Substitutions in a minibinder against MutT

The target is DNA mismatch repair protein MutT from the Rhizobium/Agrobacterium group.

Target sequence: MLTSNISEWPAERAIFPVLHVDLRVVDALHPYALAERARIAANWDEEFAANPALYDNPMLLPRAVTISDGVISGETHVVPYSAFLLWRKTRPVTSAIHLFSLPVIVSSDGAVVAIRMGGHTSNPGRVYCAAGSLDPGDIRDGVCDLDGNMAREVMEETGLALADARSVSGFHALHDRGVITVFRVYHFAETAEQLIERIAAHIAVDPEPEIDEALAIRNADPGQHPYLPFMPLILEWVFAHMR

Starting binder sequence: MSDLQFLIEFMYSHGKGRPSRKSKRIFLAFYFKGEDIAVRLREAYEKSGLSYADFIDSMSDEELEEFLRR

The predicted pose of the binder on its target:
């Protein structure tokens, strides 16, 4: 039976602390992806026709996730990205769950440094923290390496090294309609202007940039930018807890 | 090692954190067309005596297409 324990979690959209995440990779095809094989292929043809910049890369999609005593635990599978695209459209949370990690970069002058997605991406024009799906390259000893994923995605998209942060928070998370966002706050020694300048230099030399620009966000007003759905909640929390 | 585990290791054989275009196509064919592809790939790889990376690099686009057709 394909079930999620998401209903036993804290309230949706509420942020809560996480001690660690233990997602184990299952050596089997994802039951949802097998059951929906034909619909996944048909939806991919439609999505690709509408956005030829999409690519059907392997990624990790959990089947079942639980929380107990501050530990998020579960089983995840390697699937084609096209399986996630159908899942995201229909949200069958009893069949699969989406989990990803989000590095929140905070400058020395107290801004959240975010990015705006390019027009040739899966979320064109949207604003969020540089991040991406977990993929098989993030598997370490059969378990997902969330910190490694965050560092890789930030380096690829922005040119920043998360290892250069002067401090890093513990994990926090929220969930909304079967998507679990696990985030950490990385405090950098540079000002927002310095970080944005570095990201702009990276974009300028990237032959295939995924982001248009970096932005300094200095308050939690959700109306400032076309945020992805989790961003306003995270911004509110970060600005309340940074002091 | 299972066929799925073999394909995952095969995709990431270059150690770059990204799969090659050829290995991605083999993964998708396995996922949508069946397990036979992993068995055939493993047999060809073992016969070659090459590393994963060298084996993938040795496969032309035409050889890949013929491989996937079966």
């Amino acid at each position: 039976m394909l079930t999620s324990n998401i209903s036993e979690w804290p309230a949706e959209r509420a942020i809560f602390p996480v001690l660690h995440v233990d997602l184990r990779v299952v050596d089997a095809l994802h039951p949802y992806a097998l059951a929906e094989r034909a619909r996944i292929a048909a939806n991919w043809d439609e999505e690709f026709a509408a956005n030829p910049a999409l690519y059907d890369n392997p990624m990790l999609l959990p089947r079942a996730v639980t929380i107990s005593d501050g530990v998020i635990s579960g089983e995840t599978h390697v699937v084609p990205y096209s399986a996630f695209l159908l899942w995201r459209k229909t949200r069958p949370v009893t069949s699969a769950i989406h989990l990803f990690s989000l590095p929140v970069i905070v400058s020395s002058d107290g801004a959240v440094v975010a990015i705006r997605m390019g027009g040739h991406t899966s979320n064109p024009g949207r604003v969020y923290c540089a991040a991406g799906s977990l993929d098989p390259g993030d598997i370490r000893d059969g378990v997902c390496d969330l910190d490694g994923n965050m560092a890789r995605e930030v380096m690829e998209e922005t040119g920043l090294a998360l290892a250069d942060a002067r401090s890093v928070s513990g994990f926090h998370a929220l969930h909304d309609r079967g998507v679990i966002t696990v985030f950490r706050v990385y405090h950098f020694a540079e000002t927002a202007e310095q970080l944005i300048e570095r990201i702009a230099a990276h974009i300028a030399v990237d032959p295939e940039p995924e982001i248009d620009e970096a932005l300094a966000i200095r308050n939690a007003d959700p109306g400032q930018h076309p945020y992805l759905p989790f961003m306003p909640l995270i911004l509110e929390w970060v600005f309340a807890h940074m002091r | 090692m299972s066929d799925l585990q073999f394909l995952i290791e095969f995709m990431y054989s270059h150690g770059k954190g990204r799969p090659s275009r050829k290995s991605k196509r083999i993964f998708l064919a396995f996922y949508f067309k069946g397990e036979d592809i992993a068995v055939r790939l493993r047999e060809a790889y073992e016969k070659s005596g090459l590393s994963y990376a060298d084996f993938i690099d040795s496969m032309s686009d035409e050889e890949l297409e013929e491989f996937l057709r079966r």

However plausible they seem, all structures and binding effects here are computed, not measured.

Is F30Y likely to make the binder stickier toward the target than the template, meaning the best design so far (here, the starting sequence)?

Result: No, it is predicted to be less sticky and is set aside. F30, in the binder's second helix, rests against target L29. A hydroxyl may suit this greasy neighbor poorly, but the candidate has no reliably modelled binding position to confirm that.

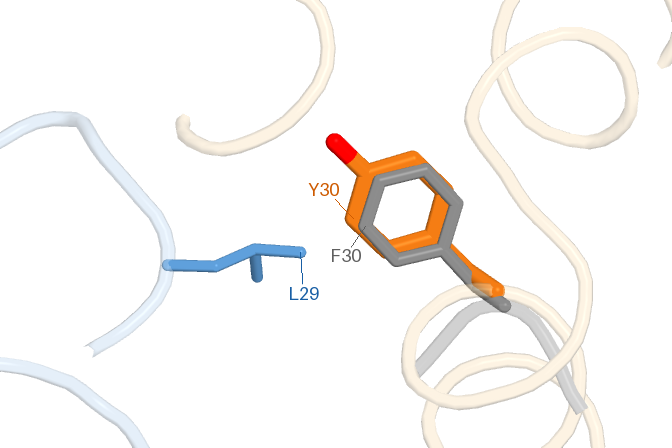
F30Y beside target L29, with the old side chain in gray, the new one in orange and target residues in blue. Each close-up shows one of several predicted models, with close polar atoms joined by dashes; only those that persist from model to model count as bonds in the text.

Does Q5K+K24Y do anything to binding at all?

Result: Not really; it is predicted to be about neutral, and the template stays. In the binder's first helix, Q5 lies against target D27, whereas K5 finds no steady partner. In the second, K24 hydrogen-bonds to target N57 and leans on P58, while Y24 only grazes D56 and N57. The backbone of binder Y31 also loses its hydrogen bond to target R37. The contacts do not explain why these losses cost so little.

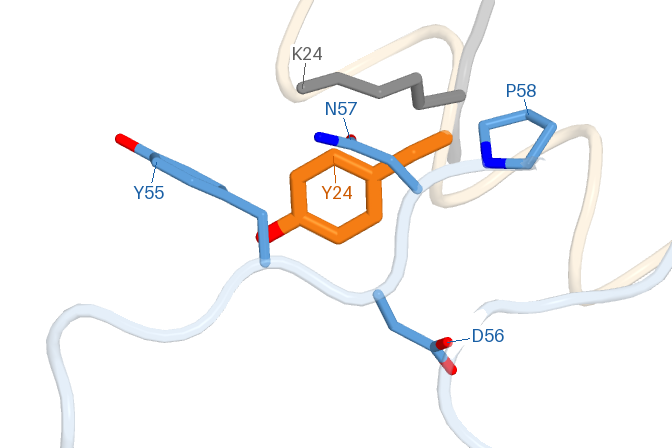
K24Y with target Y55, D56, N57 and P58.

Should R21E be avoided?

Result: No, it boosts predicted binding and becomes the template. Neither arginine nor glutamate at this second-helix position touches the target consistently, so contacts do not explain the gain. Reversing the charge might ease repulsion from the binder's nearby lysines and arginines.

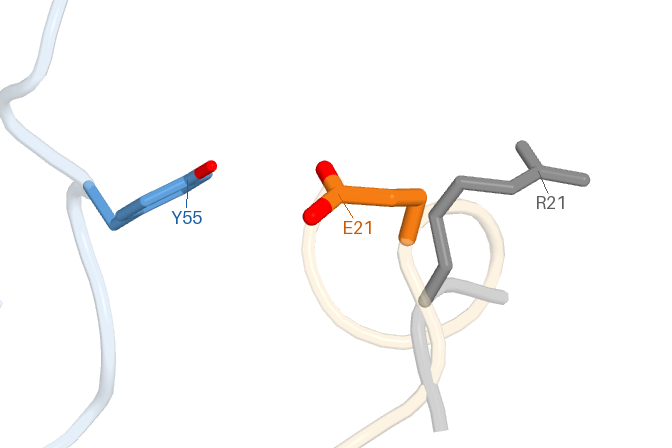
R21E near target Y55.

Assuming the F30Y variant of this new template were built, would it bind the target better?

Result: Probably not; it is predicted to fall short, and F30 stays. Both rings only brush target L29, so the hydroxyl gains no visible partner. The substitution has now lost on two backgrounds, which suggests a preference for the less polar ring.

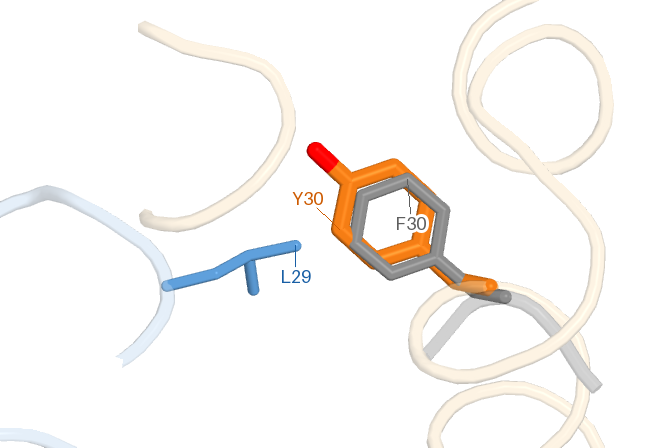
F30Y next to target L29.

Is K16F likely to make the binder stickier?

Result: No, it is likely less sticky, so K16 is kept. This lysine, in the loop after the binder's first helix, lightly touches target R152. Phenylalanine makes no lasting contact, and may leave a hydrophobic ring exposed to water for no return.

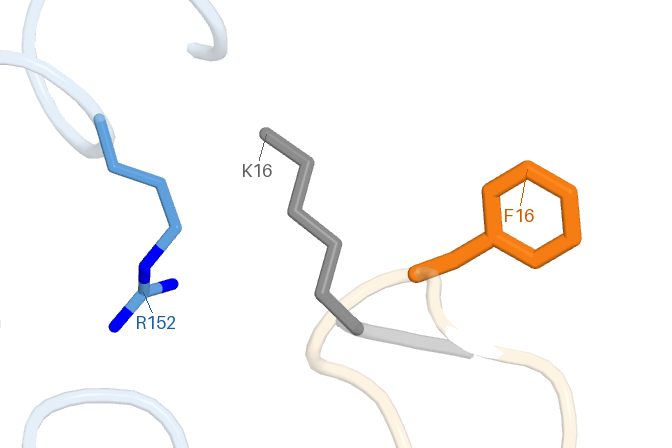
K16F near target R152.

Does E21L+F32Y do anything to binding?

Result: Yes, it greatly weakens predicted binding and is dropped. In the template, E21 has no steady target partner, while F32, in the second helix, nestles against target R37, I40 and P80. The candidate cannot be placed on the target with confidence. Disturbing that largely nonpolar contact could be responsible, but so could removing the helpful glutamate.

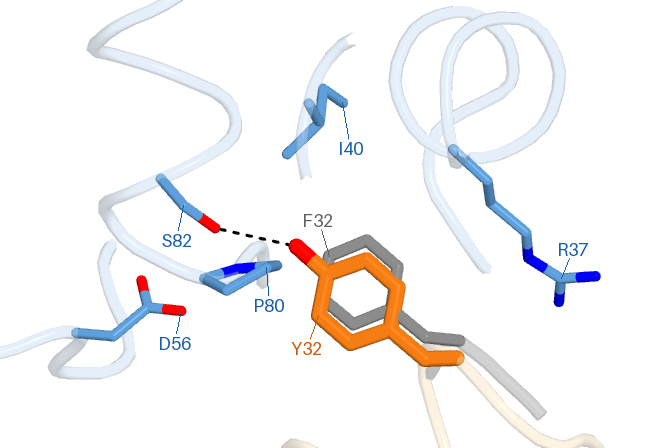
F32Y with target R37, I40, D56, P80 and S82.

Should Q5R+Y52K be avoided?

Result: No, predicted binding rises sharply, and both substitutions enter the template. Binder Q5 only skims target D27, whereas R5 lies against it and forms a salt bridge. Position 52, in the binder's fourth helix, has no steady target contact before or after. The salt bridge is the likeliest explanation, though neither substitution is tested alone. The earlier K5 did not engage D27, so arginine's reach and broad charged tip may matter as well as its charge.

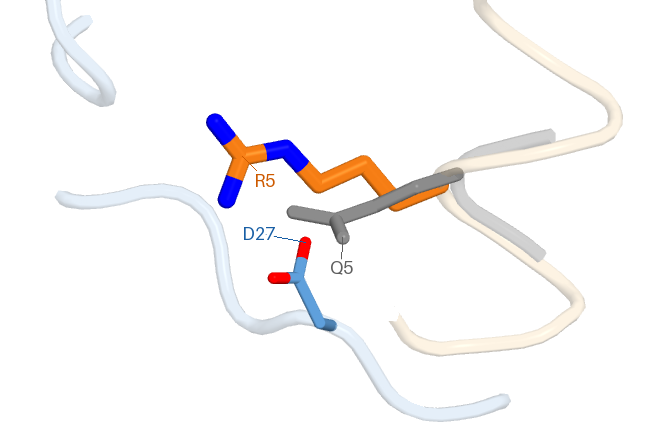
Q5R beside target D27.

If the Y12L+F27L variant were built, would it beat the template at binding?

Result: Probably not; it is expected to fall far short and is discarded. Y12, in the binder's first helix, covers target P58, P136 and G137, but L12 keeps only P136. F27, in the second helix, spans the target strand residues P58, V78, V79 and P80, but L27 keeps only P58. Binder M11 picks up target P136, while binder P19 loses P58. Leucine seems too small to replace these broad rings, though the loss cannot be divided between them.

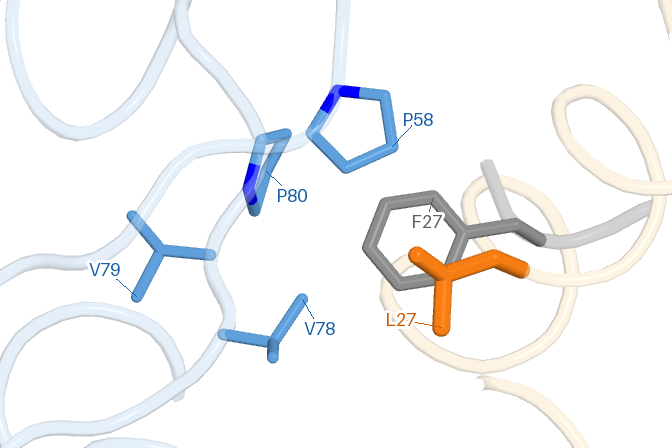
F27L with target P58, V78, V79 and P80.

Is F27Y+F32Y likely to make the binder stickier?

Result: No, it is predicted to be much less sticky, and both phenylalanines stay. Binder Y27 hydrogen-bonds to the backbone of target V78 and still touches V78 and P58, but gives up V79 and P80. Binder Y32 hydrogen-bonds to target S82 and keeps A41, but leaves R37, I40 and P80.

Binder Y31 changes partners too. It gains contact with target R37 and a hydrogen bond to the A33 backbone, while losing L29 and its bonds to the H30 and V78 backbones. The new hydrogen bonds apparently do not repay the disrupted packing.

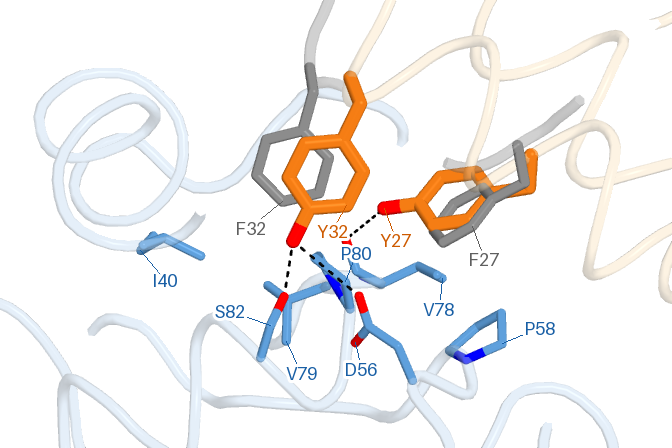
F27Y+F32Y with target I40, D56, P58, V78, V79, P80 and S82.

Does R5E+F32M do anything to binding?

Result: Yes, it severely weakens binding in the prediction and is not kept. No dependable bound arrangement emerges. E5 would put a negative charge where binder R5 pairs with target D27, and M32 would replace the flat ring against target R37, I40, A41 and P80 with a flexible chain. Either could account for the drop.

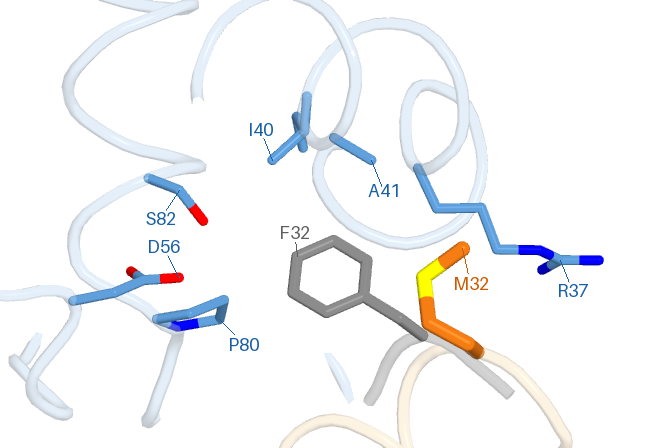
F32M with target R37, I40, A41, D56, P80 and S82.

Should L4F+I8V be avoided?

Result: Yes, predicted binding drops steeply, and the template stands. On the binder's first helix, L4 fits against target A28 and L29, and I8 against V78. The candidate's placement is uncertain, so its contacts cannot be read. Both new residues are hydrophobic, which points to shape: phenylalanine may crowd its site, or valine may not reach far enough.

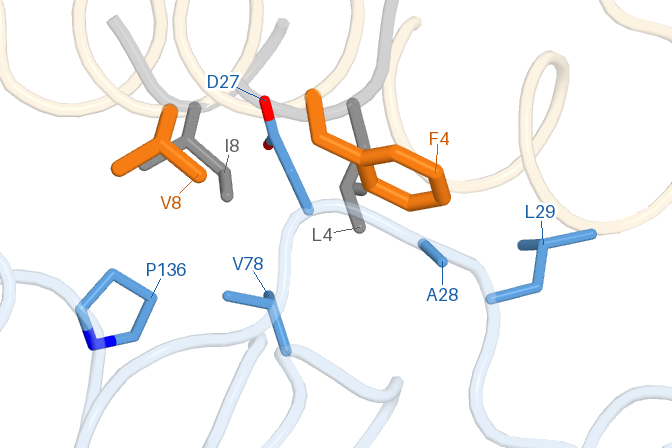
L4F+I8V with target D27, A28, L29, V78 and P136.

Assuming the F27H+F30Y variant were built, would it outdo the template?

Result: Probably not; it is predicted to bind far more weakly and is set aside. It has no trustworthy position on the target. Histidine would bring a smaller, polar ring to the nonpolar patch of target P58, V78, V79 and P80. However, F30Y, beside target L29, is already unfavorable alone, so histidine's share is unknown.

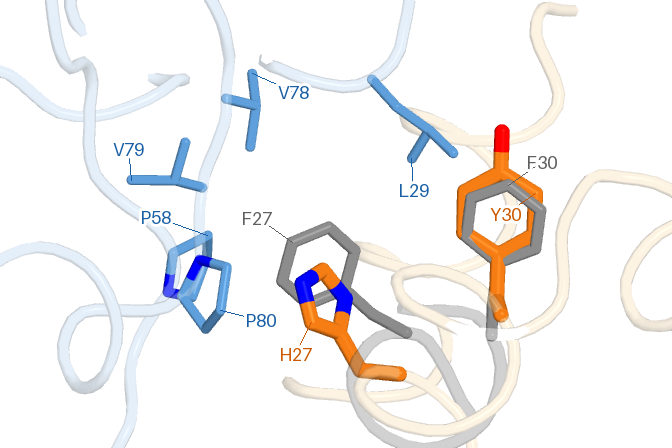
F27H+F30Y with target L29, P58, V78, V79 and P80.

Is S20N+K24R likely to make the binder stickier?

Result: Yes, it is predicted to be stickier, and the pair is carried into the template. Binder loop position 20 has no steady target contact either way. K24 touches and hydrogen-bonds to target N57. R24 still rests on N57, but also lies against Y55 and hydrogen-bonds to Y55 and the D56 backbone. Binder E21 now hydrogen-bonds to Y55 as well. Arginine's several hydrogen-bond donors plausibly suit this polar loop, although N20 may also contribute.

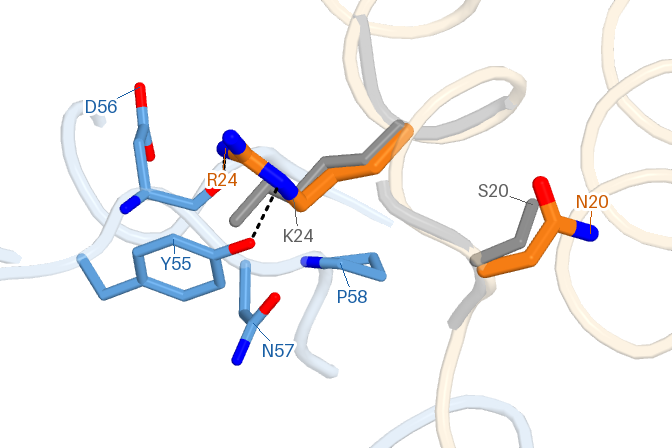
S20N+K24R with target Y55, D56, N57 and P58.

Does L4N+I8F do anything to binding?

Result: Yes, it greatly weakens computed binding and is dropped. Binder N4 still touches target L29, but trades leucine's packing against A28 for a hydrogen bond to its backbone. Binder F8 contacts target P136 in place of V78, and binder F27 loses P80. Together, the substitutions seem to unsettle the hydrophobic fit of both helices.

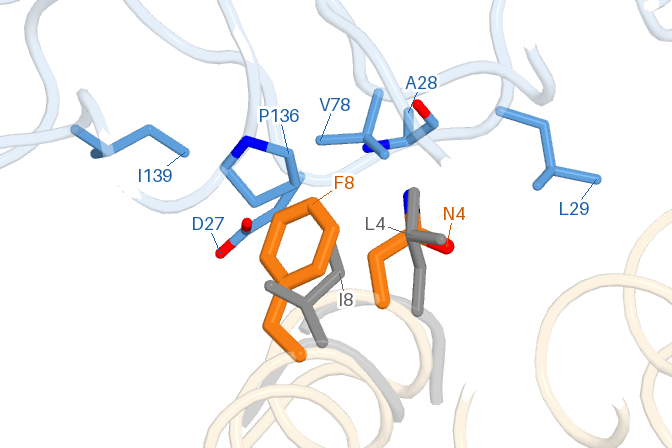
L4N+I8F with target D27, A28, L29, V78, P136 and I139.

Should I8K+L28D be avoided?

Result: Yes, predicted binding falls a long way, so I8 and L28 remain. Binder I8 sits against target V78, and L28, in the second helix, against D56 and P80. The candidate yields no reliable complex. Burying lysine against valine is probably costly, and aspartate could repel target D56, but the two effects are not separated.

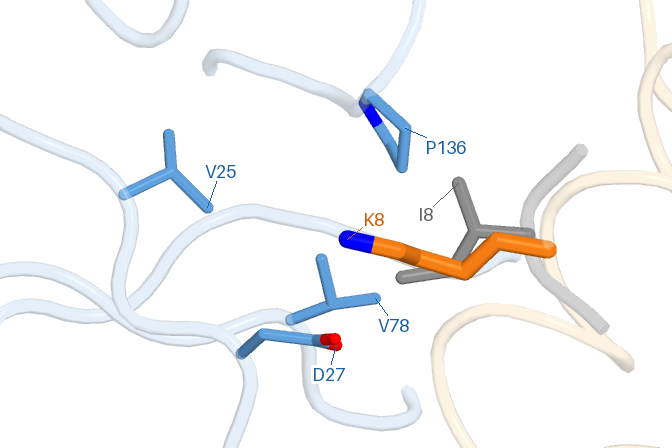
I8K with target V25, D27, V78 and P136.

If the E9D variant were built, would it beat the template?

Result: Probably not; they are predicted to be about even, and E9 stays. Neither acid at this first-helix position steadily touches the target, which fits a neutral outcome. Binder S2 gains a hydrogen bond to target D27, without a clear benefit.

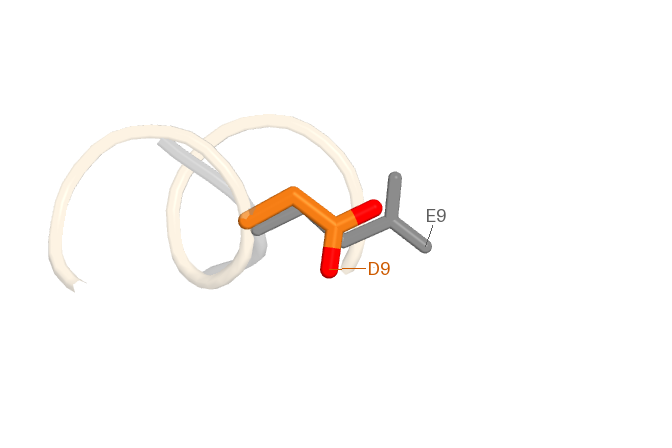
E9D, with no target residue close enough to be drawn.

The best design overall carries Q5R+S20N+R21E+K24R+Y52K. It is predicted to bind far better than the starting binder, with a confidently modelled interface.

Final binder sequence: MSDLRFLIEFMYSHGKGRPNEKSRRIFLAFYFKGEDIAVRLREAYEKSGLSKADFIDSMSDEELEEFLRR

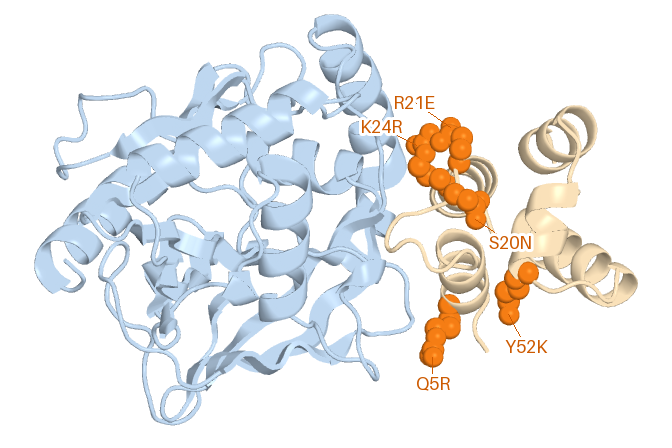
The whole final complex, with the target in pale blue, the binder in pale orange and side chains that differ from the start as orange spheres.

The predictions favor a closely fitted hydrophobic center with polar contacts around it. On the binder's second helix, that means phenylalanine at 27 over target P58 and V78 to P80, at 30 beside L29, and at 32 against R37, I40 and P80. Binder L28 meets target D56 and P80, while Y31, never substituted, combines packing with hydrogen bonds to the target backbone. On the first helix, the favored residues are aliphatic L4 against target A28 and L29, I8 against V78, and aromatic Y12 over P136 and G137.

Around this center, the predictions favor arginine at binder position 5 for target D27, arginine at 24 for the Y55 to N57 loop, and glutamate at 21. They disfavor tyrosine at 30, phenylalanine at 16, and candidates that resize the central side chains or make them polar or charged, even when new hydrogen bonds form. Most of this evidence comes from paired substitutions, so it supports the overall pattern more firmly than any single choice.